Designing a minibinder against a BadM/Rrf2 family transcriptional regulator

The surface covered by the binder, on a BadM/Rrf2 family transcriptional regulator from Pseudomonadota, consisted of several helices and their adjoining loops. It mixed aromatic and aliphatic side chains with polar and charged ones.

Target sequence: MRLTSFSDFSLRLLLYAAQHPDRLITIEEAATAYDISRTHLTKVANHLTRTGFMKAVRGRSGGLLLARPPETIRLGEVLRTTEPDFAIVECFGDLEACNLSASCRLRGVISDALASFLDTMDRHTVSDLVASPAEPAARTAA

Starting minibinder, 64 residues: SEEALERLGIRIALAIFDKSEEEIERILRRVAKSERFVEAFKLFIELEGDEEYRRIFERVLAEQ

Predicted complex (target, then binder):
């Protein structure tokens, strides 16, 4: 399974900023580094700024930086703001009835799985992505 | 609440991200059928300053 493009690009932009802690980054350089359109990364950057993960600095020397230390930015926290609720768009067309009791139960099971996934992601931070990957066994010993 | 309205606008924006303009219009026509969803997405556009989504949504609303 894959994260949405928005979530994927969000994590990549945060990682890129965390890899350059002593300077501002630009949308253009991150877009080039990841081969992602400037338009998409601009929307991602706007979202990450609005939600308090990044900060924009205006001016000719402007750019982006993490708004918080990368060790305080939990991956699950980010993903809760960047993963769409699949039901929001689908239910617009069927707001009056969800006639499939099996699909409602399936949605409950999938929701539980997503919660477990996010709980796992909550144990990791943006900082974990920058350093050499921590050994999985060593991380679970903590 | 204002927070719920903001979250709804964000969810709409996430649903249309990385979609073709034709698909965005299709989704936004369904959004346009609910005053609450219209309010939420207008708030999102205003807060974000997203001119691409503003242009498309204004066109969709004019077709209603």
């Amino acid at each position: 399974m894959r994260l949405t493009s928005f979530s994927d690009f969000s994590l990549r932009l945060l990682l890129y900023a965390a890899q350059h802690p002593d300077r501002l980054i630009t949308i253009e350089e991150a877009a080039t580094a990841y081969d992602i359109s400037r338009t998409h990364l601009t929307k991602v950057a706007n979202h990450l700024t609005r939600t308090g993960f990044m900060k924009a600095v205006r001016g000719r020397s402007g750019g982006l930086l993490l708004a918080r230390p990368p060790e305080t930015i939990r991956l699950g926290e980010v993903l809760r703001t960047t993963e769409p609720d699949f039901a929001i768009v689908e239910c617009f067309g069927d707001l009056e009835a969800c006639n499939l009791s099996a699909s409602c139960r399936l949605r409950g099971v999938i929701s539980d799985a997503l919660a477990s996934f996010l709980d796992t992601m909550d144990r990791h931070t943006v900082s974990d992505l920058v350093a050499s990957p921590a050994e999985p066994a060593a991380r679970t010993a903590a | 609440s204002e927070e719920a309205l903001e979250r709804l606008g964000i969810r709409i924006a996430l649903a249309i991200f990385d979609k073709s303009e034709e698909e965005i219009e299709r989704i936004l026509r369904r959004v346009a059928k609910s005053e609450r969803f219209v309010e939420a997405f207008k708030l999102f556009i205003e807060l974000e300053g997203d001119e691409e989504y503003r242009r498309i949504f204004e066109r969709v609303l004019a077709e209603q």

All structures and outcomes here were computed predictions, not experimental measurements. Substitutions were made in the binder, each variant being built on the running best and compared with it.

The first variant combined p.Ile10Leu and p.Leu14Val in helix 1. The starting design had no reliable pose, so the old contacts were unknown. With these substitutions, the modelled complex seemed more tightly bound, and both were carried forward. Val14 rested against target Phe6, Thr82 and Pro84, while Leu10 grazed target Arg50 and Thr51. The reshaped hydrophobic face probably fitted better, though neither substitution could be credited alone.

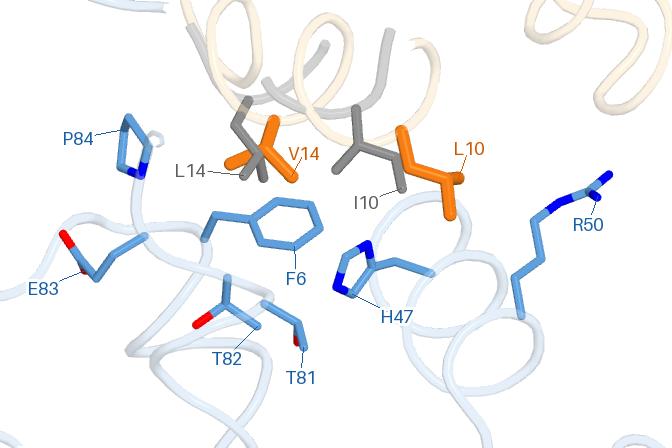
Substitutions p.Ile10Leu and p.Leu14Val, with old side chains gray, new ones orange, and target residues, including Phe6, Arg50, Thr82 and Pro84, blue. The close-ups each come from a single predicted structure, whose polar contacts are dashed; the text counts only contacts that most of the models share.

In helix 4, p.Tyr53Met replaced a ring that only brushed target Lys43. For this binder, the substitution was predicted to hinder binding and was dropped. The variant could not be placed reliably, which so faint an original contact did not explain.

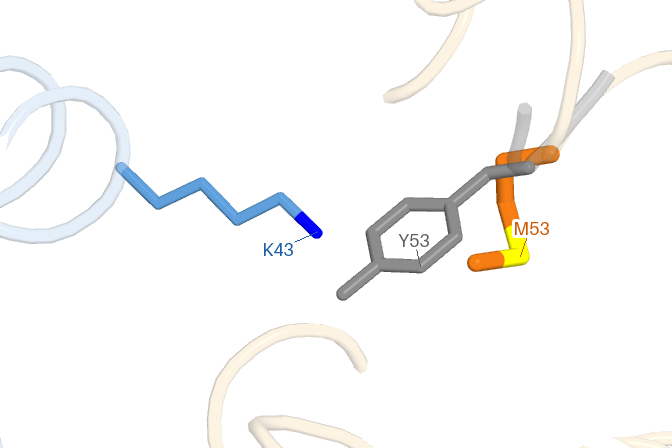
Substitution p.Tyr53Met beside target Lys43.

Next came p.Leu10Lys with p.Phe17Leu. Leu10 had grazed target Arg50 and Thr51, while Phe17 had nestled among target Ser5, Phe6, Phe9, His40, Lys43 and Val44. This variant was expected to bind far worse and was discarded. No dependable pose remained. Leucine may have underfilled the largely hydrophobic pocket, or lysine may have been repelled by target Arg50.

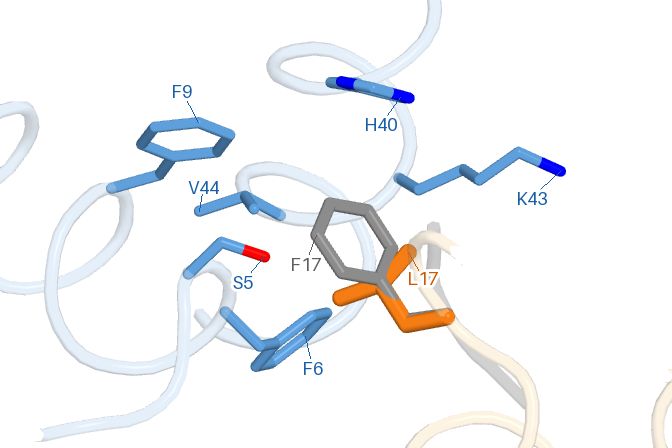
Substitution p.Phe17Leu, laid onto the earlier pose, with target Phe6, Phe9, His40 and Val44.

Another variant paired p.Phe17Tyr, in that same pocket, with p.Leu47Phe, at a helix 3 residue lying against target Arg50. Its predicted grip was looser than before, and neither substitution was kept. Its placement was uncertain. Burying a hydroxyl may have been costly, but the bulkier ring at binder position 47 could also have been responsible.

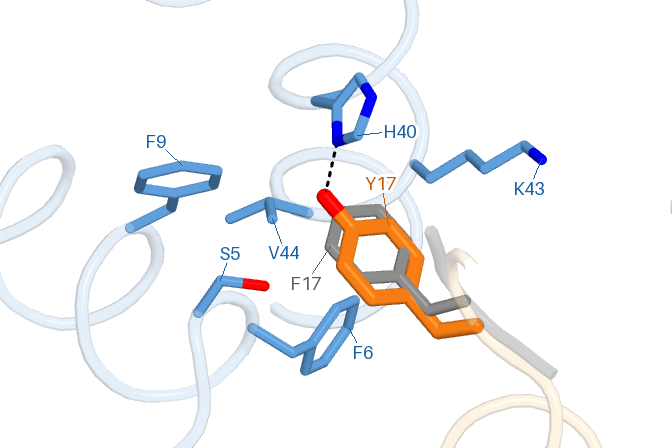
Substitution p.Phe17Tyr among target Phe6, Phe9, His40 and Val44.

The pair p.Arg11Trp and p.Phe37Tyr altered an arginine salt-bridged to target Asp85 and a phenylalanine touching target Ile88. In predicted binding, the variant was impaired, so it was set aside. It had no trustworthy pose. Loss of the charge pair was a plausible cause, inseparable from the addition of a hydroxyl near a hydrophobic contact.

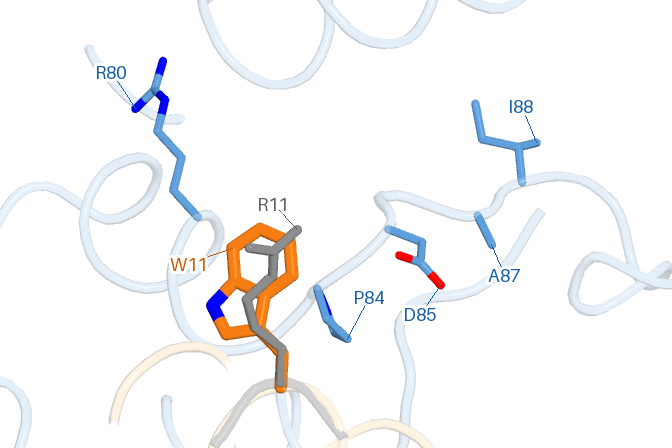
Substitution p.Arg11Trp with target Pro84, Asp85 and Ile88.

Then p.Arg30Met was evaluated, at a helix 2 residue leaning on target Phe92. This binder was predicted to bind about as strongly as the running best and was not adopted. Met30 touched target Val89 as well as Phe92. Methionine probably stood in for the aliphatic stem of arginine, suggesting that the charge mattered little.

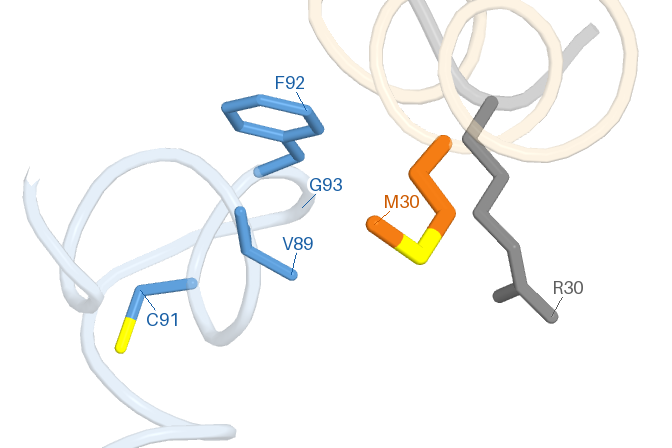
Substitution p.Arg30Met near target Val89 and Phe92.

The substitution p.Tyr53Asn put a small amide in place of the ring that skimmed target Lys43. With it, the modelled complex seemed much more loosely bound, and tyrosine stayed. No reliable pose emerged, and the light contact did not account for so large a loss.

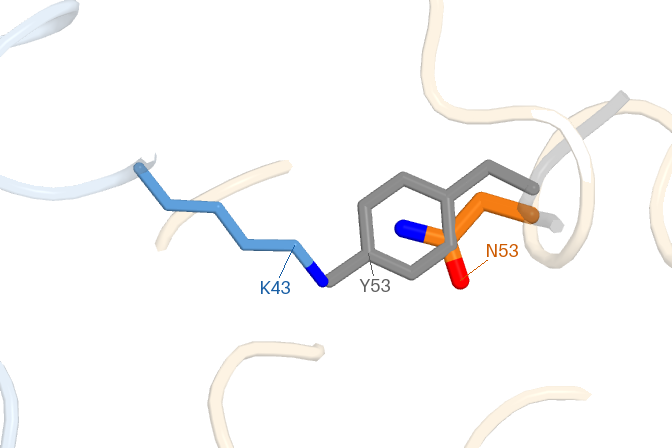
Substitution p.Tyr53Asn beside target Lys43.

The following variant joined p.Ala13Tyr in helix 1 with p.Glu39Lys in helix 3. Neither old residue had touched the target consistently. For this binder, the pair was predicted to help binding greatly, and both entered the running best. Tyr13 lay against target Phe6, while Lys39 made no lasting contact. The pose shifted: binder Leu10, Arg11 and Val14 gained packing against target Thr82, Pro84 and Thr4, respectively. Binder Arg11 lost its packing against target Asp85, and binder Asp18 lost its hydrogen bond and packing with target His40. The new aromatic contact offered a likely explanation, although the charge reversal may also have contributed.

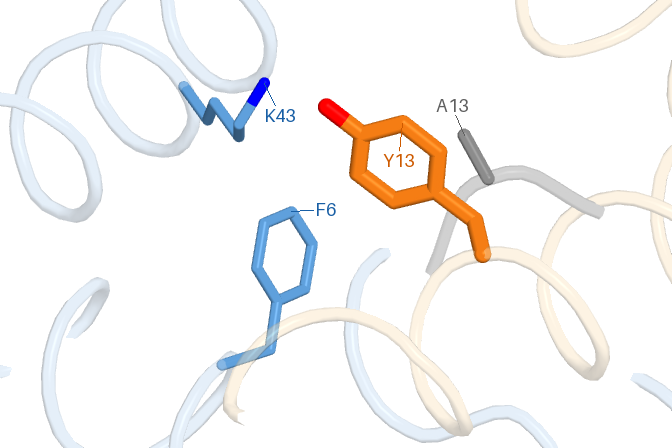
Substitution p.Ala13Tyr with target Phe6 and Lys43.

Next, p.Arg7Lys accompanied p.Tyr53Gly. Arg7 had just reached target Ile88, and Tyr53 by now rested on target Lys43. The variant was expected to bind about equally well, and the running best stood. Lys7 brushed target Pro84 and Asp85, and Gly53 had no stable contact. Binder Leu10 gained packing with target Phe6, and binder Asp50 with target Lys43. These gains may have compensated, and in this setting the ring at position 53 appeared dispensable.

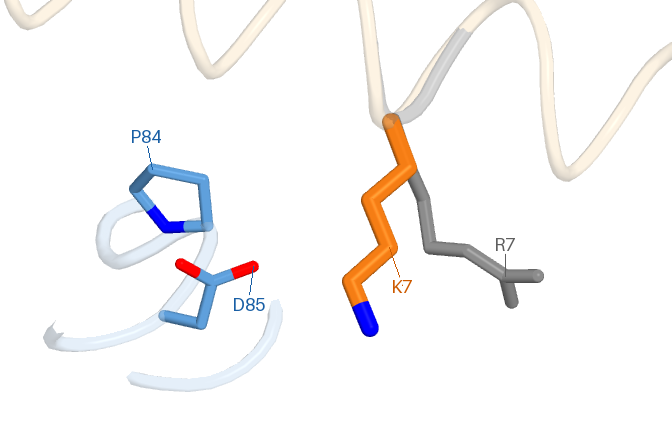
Substitution p.Arg7Lys near target Pro84 and Asp85, with the old binder laid onto the new pose.

The substitution p.Val14Ile enlarged a side chain seated against target Thr4, Phe6 and Pro84. The variant's computed grip was looser than before, so valine was retained. Ile14 kept the same partners, but binder Leu10 lost its packing with target Thr82, and binder Asp18 with target Ser5. The extra carbon probably propped the helix away from the surface, consistent with the earlier gain when leucine gave way to valine.

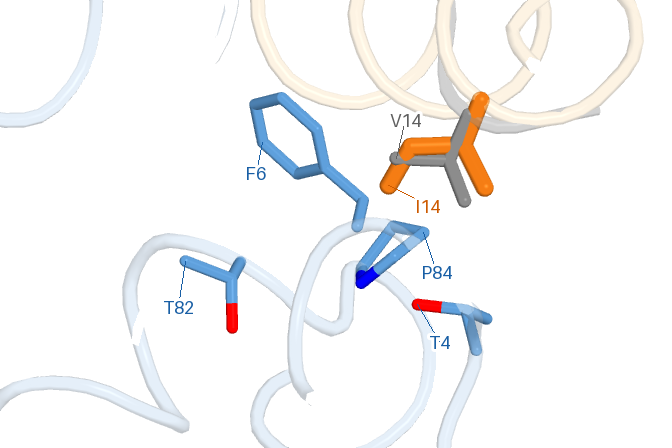
Substitution p.Val14Ile among target Thr4, Phe6, Thr82 and Pro84.

Then came p.Glu48Thr with p.Glu52Trp. Glu48 had packed against and hydrogen-bonded to target His47 while forming a salt bridge with target Arg50, and Glu52 had paired with target Lys43. Predicted binding was severely impaired, and the variant was discarded. It could not be positioned with confidence. Removing acids opposite this basic patch was the likely cause, though their separate shares were unknown.

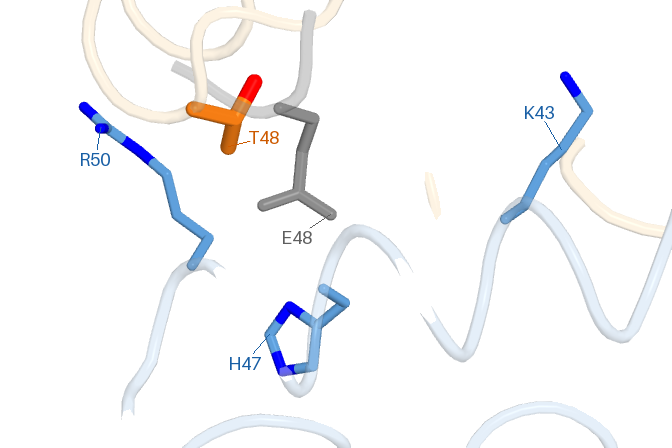
Substitution p.Glu48Thr with target Lys43, His47 and Arg50.

The next substitution evaluated, p.Leu10Glu, replaced a leucine lying on target Thr82 and Pro84. This binder was predicted to bind far more weakly than the running best, so leucine stayed. In a shifted pose, Glu10 formed a hydrogen bond with target His47 and a salt bridge with target Arg50. Binder Asp18 regained target His40, and binder Phe44 met target Arg50. However, binder Glu6 lost its salt bridge to that arginine, and binder Tyr13 and Val14 came away from target Phe6 and Thr4, respectively. The new polar bonds apparently did not repay the disrupted packing.

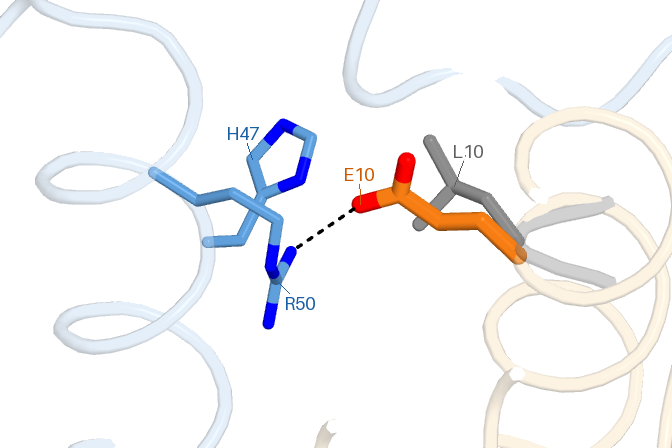
Substitution p.Leu10Glu near target His47 and Arg50, with the old binder laid onto the new pose.

The pair p.Phe17Val and p.Tyr53Gln removed two rings. Phe17 had filled its pocket, with a backbone hydrogen bond to target His40, and Tyr53 had leaned on target Lys43. With these substitutions, the modelled complex seemed far more loosely bound, and both were dropped. No credible pose remained. Since position 53 had tolerated glycine in one variant, an underfilled pocket was the likelier cause, though glutamine could not be cleared.

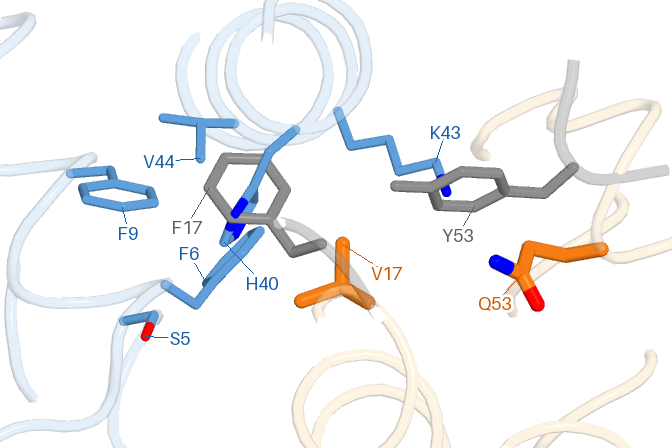
Substitutions p.Phe17Val and p.Tyr53Gln with target Phe6, Phe9, His40 and Lys43.

The substitution p.Ser34Asp changed a loop residue with no persistent target contact. For this binder, it was predicted to help binding and was carried forward. Asp34 made no lasting contact either, so contacts did not explain the gain. Aspartate might have steadied the start of helix 3.

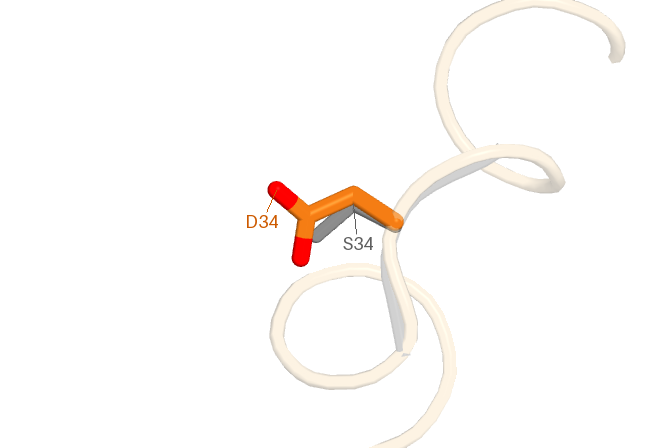
Substitution p.Ser34Asp, with the old binder laid onto the new pose and no target residue close enough to draw.

In helix 3, p.Lys42Arg altered another residue without a regular target partner. The variant was expected to bind about equally well and was not kept. Arg42 likewise found no partner, while binder Arg11 and Ile12 lost packing with target Ile88 and Phe92, respectively. Conserving the charge away from the interface probably made the exchange tolerable.

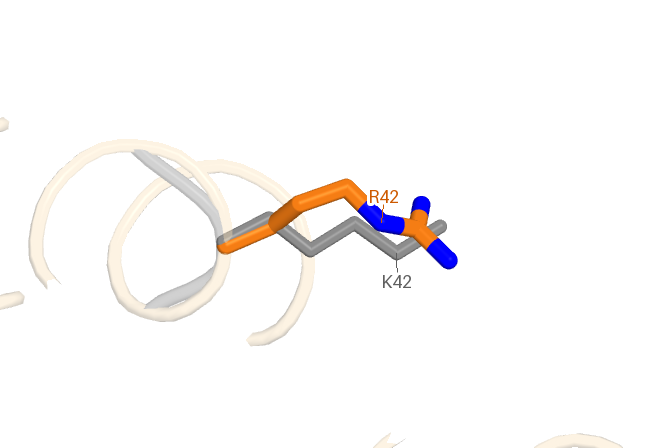
Substitution p.Lys42Arg, with the old binder laid onto the new pose and no target residue close enough to draw.

The substitution p.Glu52Tyr replaced a glutamate salt-bridged to target Lys43. The variant's predicted grip was much looser than before, and glutamate was retained. Tyr52 only grazed that lysine. Binder Glu48 gained packing with target Arg50, while binder Arg11 and Ile12 again lost target Ile88 and Phe92. Because those same losses had been tolerated in the preceding variant, the missing salt bridge was the likeliest cause.

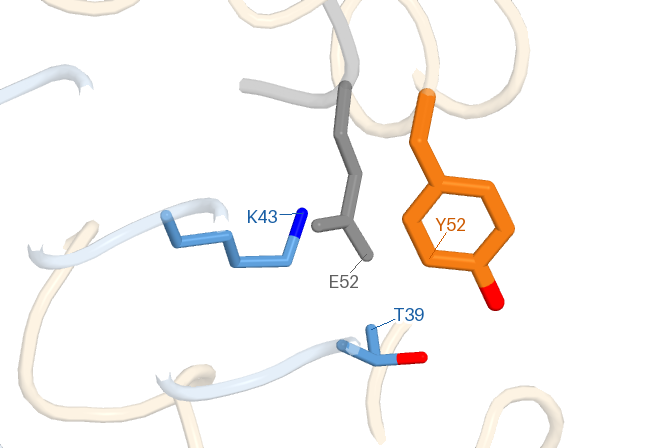
Substitution p.Glu52Tyr near target Thr39 and Lys43.

The overall best design carried p.Ile10Leu, p.Ala13Tyr, p.Leu14Val, p.Ser34Asp and p.Glu39Lys. It had a confidently modelled interface and was predicted to bind far better than the starting design.

Final sequence: SEEALERLGLRIYVAIFDKSEEEIERILRRVAKDERFVKAFKLFIELEGDEEYRRIFERVLAEQ

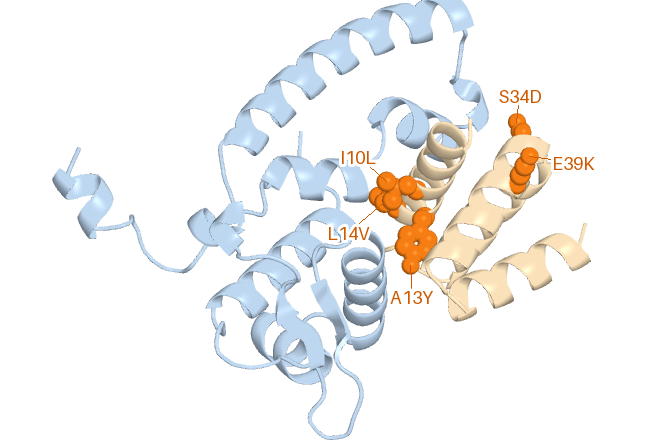
The whole final complex, with the target pale blue, the binder pale orange, and side chains that differ from the start as orange spheres.

Against this target, the predictions favored a closely fitted hydrophobic face on binder helix 1. That meant phenylalanine at 17 in the pocket lined by target Phe6, Phe9 and Val44, compact valine at 14, and leucine at 10 against target Thr82 and Pro84. Tyrosine at 13, against target Phe6, was favored too, though tested only alongside lysine at 39. Around this core, the predictions favored acids at binder positions 48 and 52, facing target Arg50 and Lys43, probably arginine at 11 opposite target Asp85, and aspartate in the loop at 34. They disfavored charge at 10, extra bulk at 14, and loss of the acids facing the basic patch, as well as every variant that replaced Phe17, although each of those carried a second substitution.